Side-chain replacements in a minibinder against a DUF4303 domain-containing protein

The starting design was a helical minibinder of 82 residues, modelled with its first two helices and their connecting loop against the target, a DUF4303 domain-containing protein from a Planctomycetaceae bacterium. All structures and effects described here were predicted rather than measured, and real binding may differ.

Target sequence: MAYYHRVMTREDVKKRLGRLNFSARTLFALCCVTHGRSTFFTCLDADDCGWYEEQVPMIDDFWNSFPGSLNSKSIQERHAAASKLLDFKDYLEFESYQFAVGEHALIAATIDAFDCSFSAESFDNPTNAAYQIYWAIVQAEIIEKGEGTDESWLTRLEAQNAICRSEIDFQLKCLRVIENWQGPLPNYEEVEIAIESL

Starting binder sequence: SDEKEIKKFKQYIRYIFDAPFSLKERKKKLADLADYVKDEAEKSDDKELFEELADILYEAVDDDDKNADEVLKEFEEVIKKH

Computed backbone of the complex, before any changes:
Amino acid sequence: MAYYHRVMTREDVKKRLGRLNFSARTLFALCCVTHGRSTFFTCLDADDCGWYEEQVPMIDDFWNSFPGSLNSKSIQERHAAASKLLDFKDYLEFESYQFAVGEHALIAATIDAFDCSFSAESFDNPTNAAYQIYWAIVQAEIIEKGEGTDESWLTRLEAQNAICRSEIDFQLKCLRVIENWQGPLPNYEEVEIAIESL
Amino acid sequence: SDEKEIKKFKQYIRYIFDAPFSLKERKKKLADLADYVKDEAEKSDDKELFEELADILYEAVDDDDKNADEVLKEFEEVIKKH
């Protein structure tokens, strides 16, 4: 996804996240997934995402534990159960490509955000969660509209799509809010309010 | 139709390479896709074409340096011959 990477340059995002402590990096991933899943479900006309329903309780438990202990046994067991939903063979049987890949990407992004709680030293999990949730939105919003498979047609369609641009803009503003936050880390609602004040 | 299925295969190729998967995860997904293409060959109008497309994917499983554009280019070259 060349357009996303032109704005959310992986090296620059990793550098900015590297200046943050572990909890602030985890907050970024959680905010991106929380906002992007809402965007993803706005893009769908049908309620065919039955597998995602198993993820919603996990992400809510994640928020309820944050910024506290994220490695409790119950959370680890839910992570293991959710990871089993990423067997790619099961997605190939879906009639709708965009729902198959979109739902896979959504679950993968949720797990990447969750993995932040297990990999304190990894900077890849927050950037992967942000990227993967954006990819889910690309699948729901534009991938069936394109006729080519090369990078140039995807870049053009992403750049032309207001929902894709708005999600990237959210992620940039989210990172800016977290980078400048003073005192105890915010919850999701506080991040959204701060973004609106920018 | 075979054209609709081939478009779907190309879209899966793009996802497999562009999403933030580890090399091990990508190889497994490519193998799964190759198996799927091979199974679809039995239902297709051009079984030999689908079998050649599956072979491209199986070869990509073992090539750590392969990227999506290279695989898709090989797909197009085979499609033009048929």

On the binder's first helix, Tyr12 and Tyr15 rested on a largely hydrophobic target surface that included Phe88 and Val101. The loop lay beside target Tyr131 and Gln132, and the second helix met target Phe88, Lys89 and Leu92. Each replacement was made in the incumbent, the best binder up to that point.

The first design, Ala19→Ser, was expected to enhance affinity. In the binder's loop, alanine had only grazed target Tyr131 and Gln132, whereas serine formed a hydrogen bond with target Trp135. Its hydroxyl probably helped by offering a polar partner with little added bulk. Binder Gln11 also gained contact with target Ile143, and this design became the incumbent.

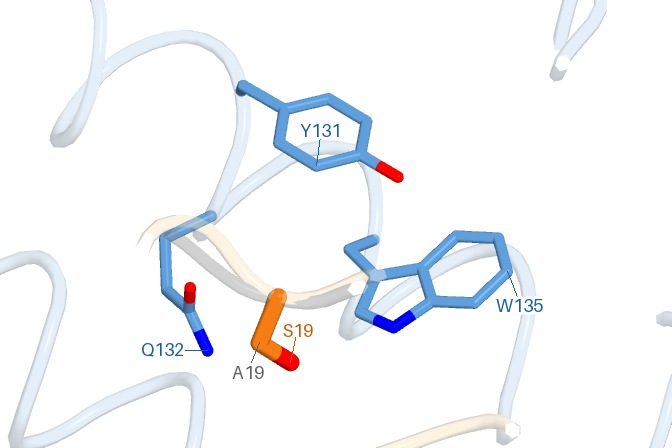
Binder Ala19→Ser, with the old side chain in gray, the new one in orange, and target Tyr131, Gln132 and Trp135 in blue. Dashes in these pictures mark polar contacts in a single prediction; some don't hold up in repeat predictions, and the text doesn't count them.

Tyr12→Phe left predicted affinity about the same. Phenylalanine kept the packing against target Phe88, Leu92, Tyr97 and Val101 but lost the hydrogen bond to the backbone of target Tyr91, while binder Lys8 gained one to the backbone of target Leu92. The ring seemed to matter more than its hydroxyl, and the incumbent stood.

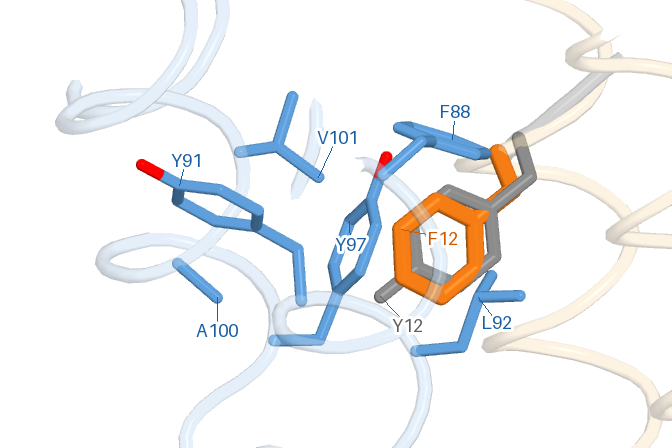
Tyr12→Phe among target Phe88, Tyr91, Leu92, Tyr97 and Val101.

With Lys8→Tyr, a large reduction in affinity was expected. The first-helix lysine had lain against target Tyr97, and the variant could not be placed reliably on the target. A rigid ring may have fitted poorly where a flexible chain had served, though no contacts were available to confirm this.

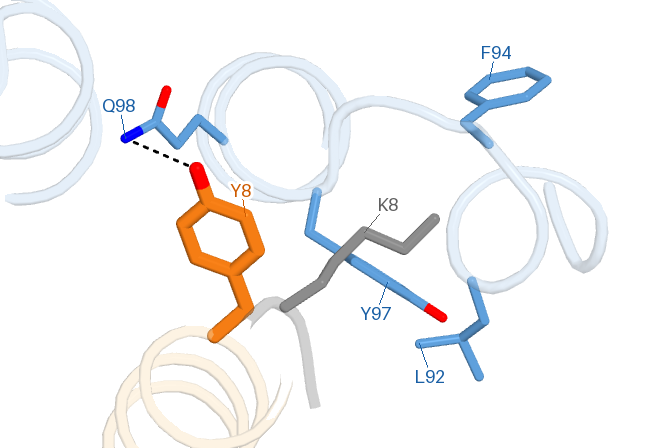
Lys8→Tyr near target Leu92, Phe94 and Tyr97.

Tyr15→Val was expected to reduce affinity sharply. Tyrosine had touched target Phe88, Val101, His104, Ala105, Trp135 and Gln139, with hydrogen bonds to His104, Gln132 and the Ala105 backbone. A short, branched valine presumably could not span this site, and no dependable binding arrangement emerged.

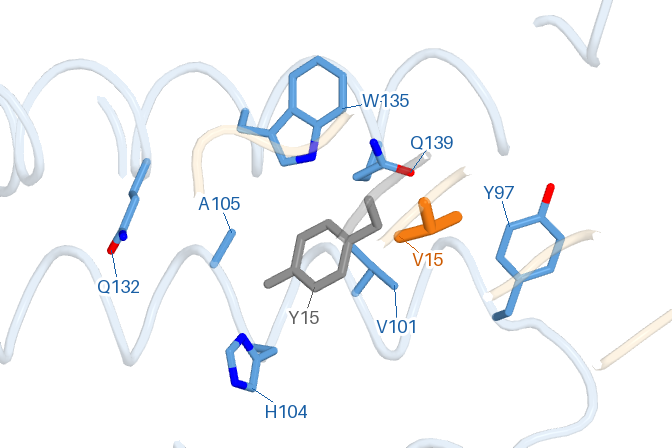
Tyr15→Val with target Val101, His104, Gln132 and Trp135.

Predicted affinity fell steeply with Asp18→Ile. At the end of the first helix, aspartate had leaned on target Trp135 and hydrogen-bonded through its own backbone to target Tyr131. The variant's position on the target was too uncertain to reveal a cause.

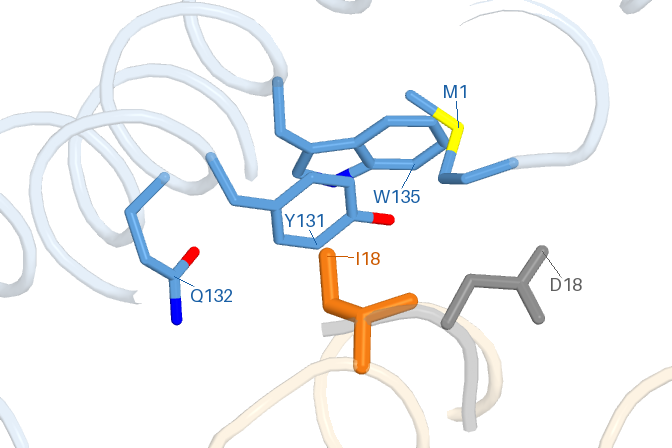
Asp18→Ile beside target Tyr131, Gln132 and Trp135.

Leu33→Phe, in the second helix, was expected to reduce affinity greatly. Leucine had scarcely reached target Leu92, and phenylalanine yielded no trustworthy complex. With so little direct contact to lose, the larger ring may have disturbed the binder's own packing.

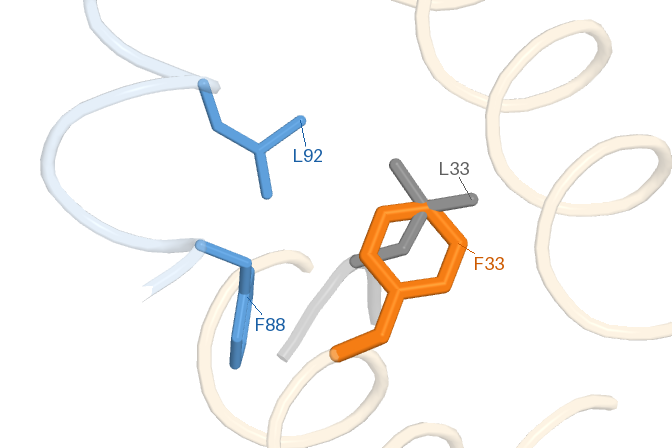
Leu33→Phe near target Phe88 and Leu92.

The design carrying Tyr15→Ser had far lower predicted affinity. It found no well-defined placement on the target. Serine retained a hydroxyl but lacked the ring that had carried it to target His104 and Gln132. Together with the valine result, this suggested that neither a small polar nor a small hydrophobic side chain could stand in for tyrosine.

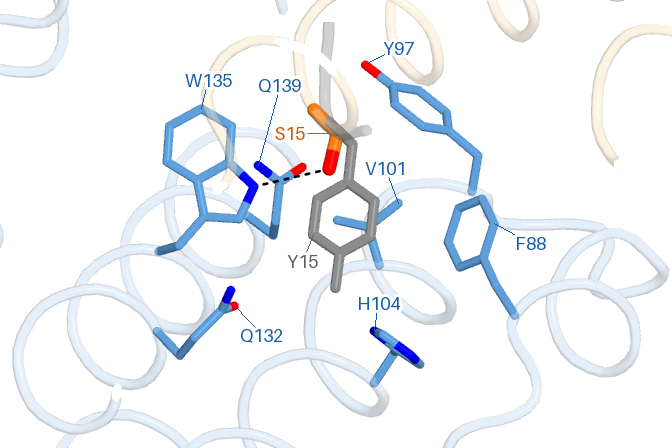
Tyr15→Ser with target Phe88, His104, Gln132 and Trp135.

Gln11→His was expected to enhance affinity. The first-helix glutamine had packed against target Tyr97 and Ile143 and made a hydrogen bond with each. Histidine kept the packing without those bonds, and binder Lys8 gained a hydrogen bond to the backbone of target Leu92. The flat imidazole may have suited the aromatic and aliphatic neighbors better. His11 joined Ser19 in the incumbent.

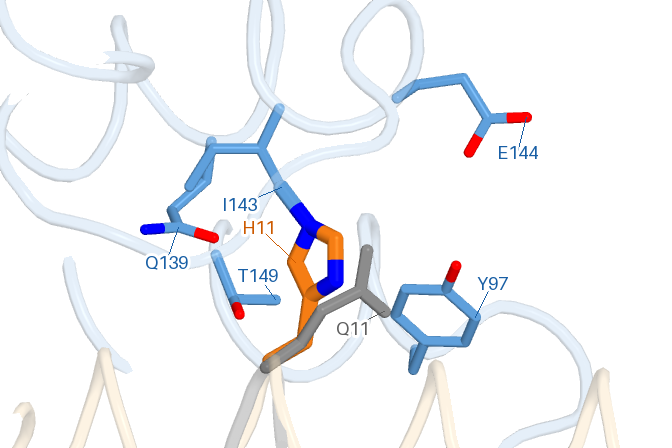
Gln11→His near target Tyr97, Gln139 and Ile143.

Asp18→Ile, repeated in this new incumbent, was expected to reduce affinity. Isoleucine preserved both the backbone hydrogen bond to target Tyr131 and the contact with target Trp135, and binder Arg14 gained contacts with target Gly148 and Trp153. These contacts did not explain the loss, although a β-branched hydrophobic residue may have suited this helix end poorly in both backgrounds.

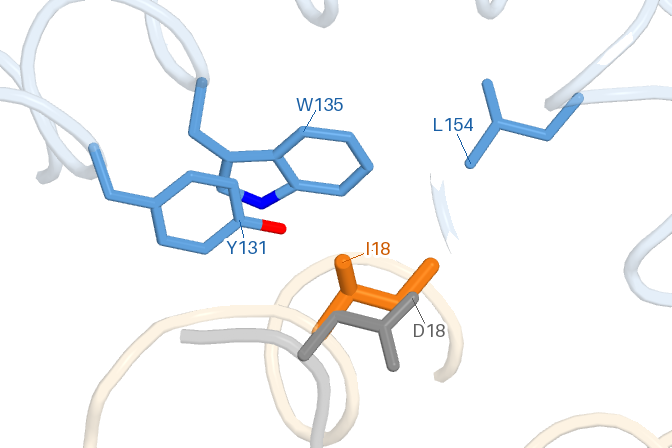
Asp18→Ile with target Tyr131, Trp135 and Leu154.

For Lys29→Met, the prediction was enhanced affinity. Both side chains reached from the second helix to target Phe88, but methionine, similarly flexible and uncharged, was plausibly the better partner for a nonpolar ring. A like-charge approach between binder Asp69 and target Glu151 also disappeared. Met29 was carried forward with His11 and Ser19.

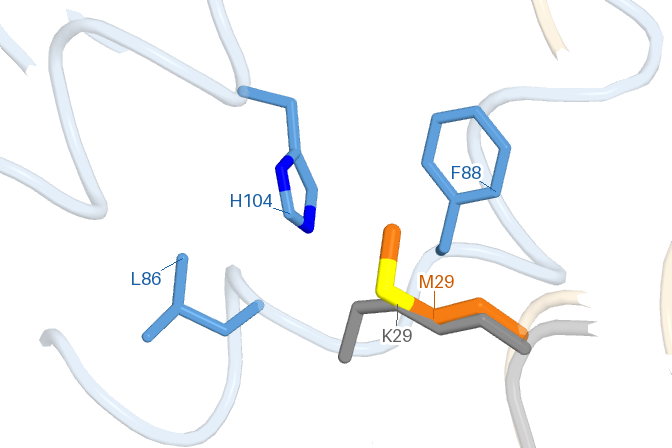
Lys29→Met beside target Leu86, Phe88 and His104.

Tyr12→Phe was then tried in this background, with essentially no change in expected affinity. The ring kept its main hydrophobic neighbors but lost contact with target Ala100 and the hydrogen bond to target Tyr91. Binder Asp69 again approached target Glu151, apparently at little cost. The incumbent retained tyrosine.

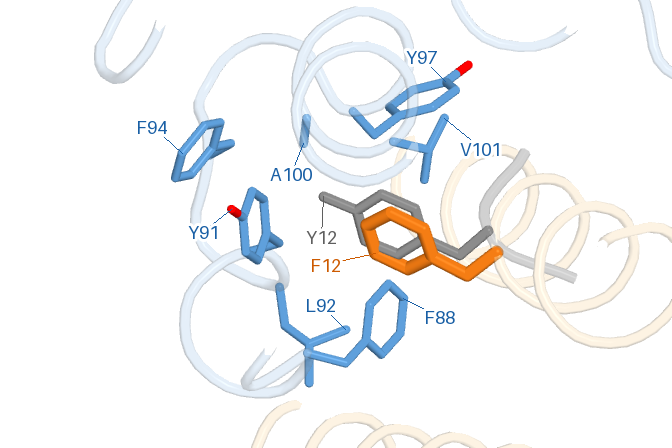
Tyr12→Phe among target Phe88, Tyr91, Tyr97 and Ala100.

Pro20→Trp was expected to reduce affinity. The loop proline had sat against target Asn128, Tyr131 and Gln132. Tryptophan gave up the last of these and reached target His5, Arg10 and Thr127. The broader contact brought no net benefit, perhaps because proline's constrained backbone had helped to shape the loop.

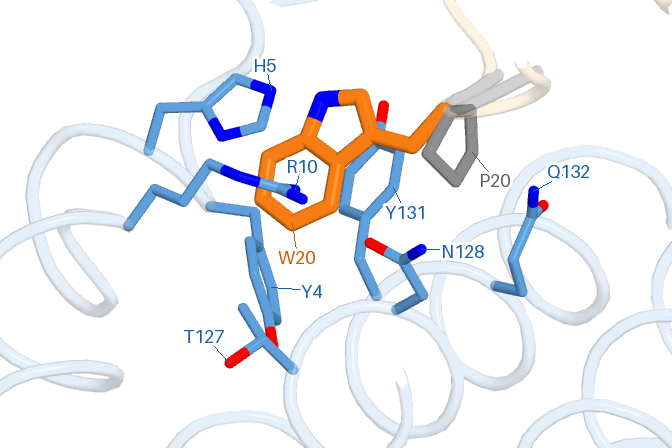
Pro20→Trp with target His5, Arg10, Asn128, Tyr131 and Gln132.

Asp32→His lowered predicted affinity. Histidine kept the second helix's contact with target Lys89 and removed a like-charge pairing with target Asp87. However, the salt bridge from binder Lys28 to target Asp87 was lost, as was a hydrogen bond that binder His11 made to target Gln139 in the incumbent. Aspartate's charge may have been useful on balance between the nearby lysines.

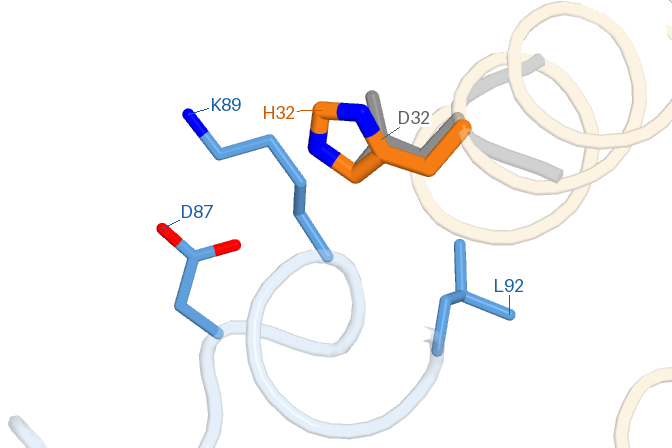
Asp32→His near target Asp87, Lys89 and Leu92.

Leu33→Tyr was expected to reduce affinity. Tyrosine made fuller contact with target Leu92, but the hydrogen bonds from binder His11 to target Gln139 and from binder Tyr12 to target Tyr91 disappeared. As with phenylalanine, an aromatic ring here may have displaced its neighbors.

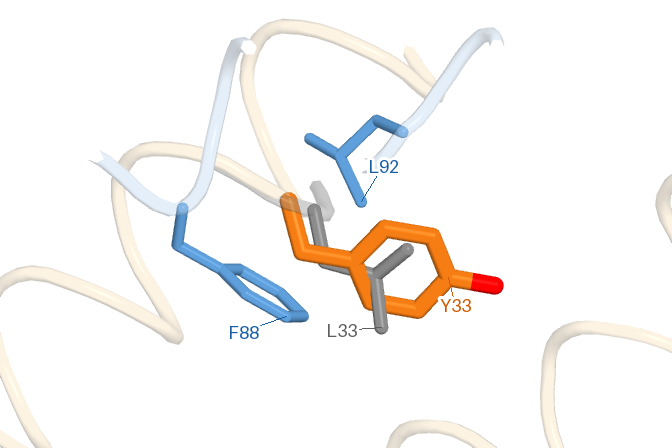
Leu33→Tyr near target Phe88 and Leu92.

With Tyr12→Trp, reduced affinity was predicted. The indole packed against target Tyr91 instead of hydrogen-bonding to it and no longer touched target Tyr97. Binder Tyr15 also lost contact with target Phe88, and binder Lys28 lost its salt bridge. The site appeared to accommodate a single ring better than a fused pair.

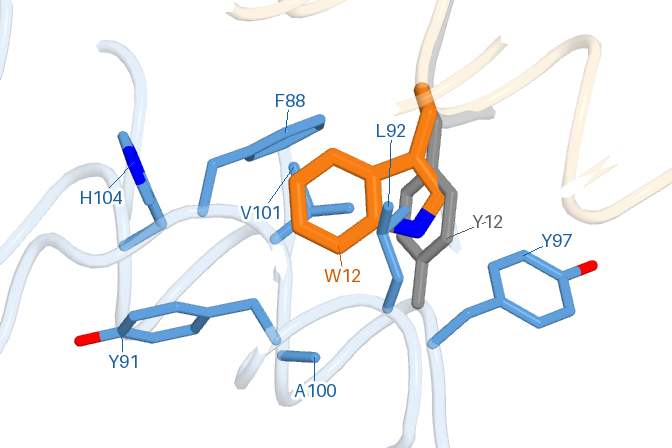
Tyr12→Trp among target Phe88, Tyr91, Leu92 and Tyr97.

Phe21→Leu was expected to reduce affinity. The loop phenylalanine had rested on target His104, whereas leucine made no consistent contact with the target. Binder Met29 now touched that histidine, and binder Tyr12 lost its hydrogen bond to target Tyr91. Leucine probably lacked the reach and flat face of the ring.

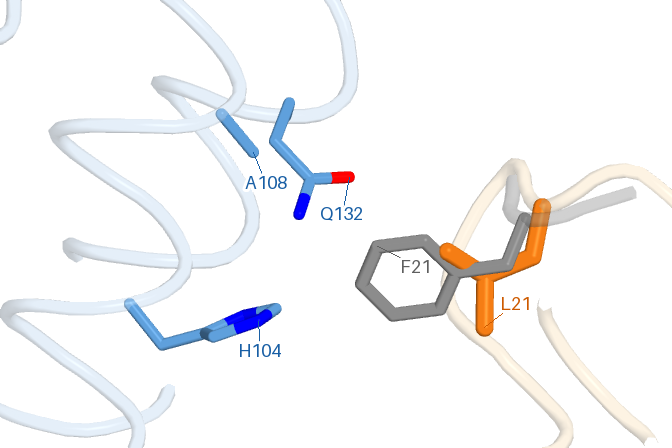
Phe21→Leu beside target His104, Ala108 and Gln132.

The best design overall combined Gln11→His, Ala19→Ser and Lys29→Met. Together these were expected to enhance affinity greatly over the starting design, and the interface was predicted with confidence.

Final binder sequence: SDEKEIKKFKHYIRYIFDSPFSLKERKKMLADLADYVKDEAEKSDDKELFEELADILYEAVDDDDKNADEVLKEFEEVIKKH

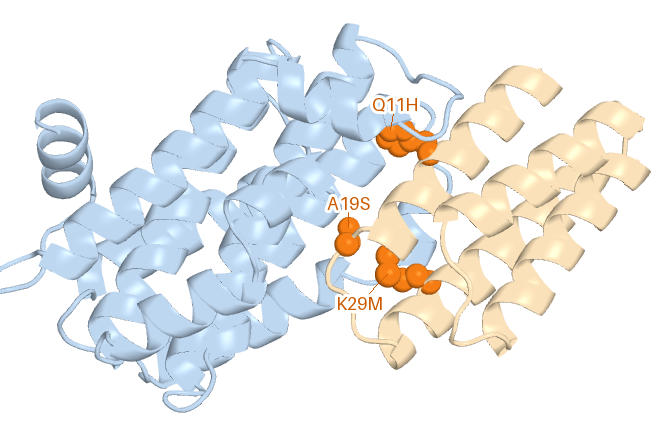
The final complex, with the target in pale blue, the binder in pale orange, and binder His11, Ser19 and Met29 as orange spheres.

The predictions favored an interface built on aromatic residues of the binder's first helix. Tyr15 supplied both broad packing and hydrogen bonds near target His104 and Gln132, while position 12 accepted tyrosine or phenylalanine against target Phe88, Leu92, Tyr97 and Val101. Around these, the preferred binder residues were a flexible Lys8 and a flat His11 at target Tyr97, a small polar Ser19 at target Trp135, an aromatic Phe21 at target His104, and a nonpolar Met29 at target Phe88. The predictions also favored keeping binder Asp18, Pro20 and Asp32, and avoiding small side chains at position 15, leucine at 21, tryptophan at 12 or 20, and aromatic rings at 8 or 33.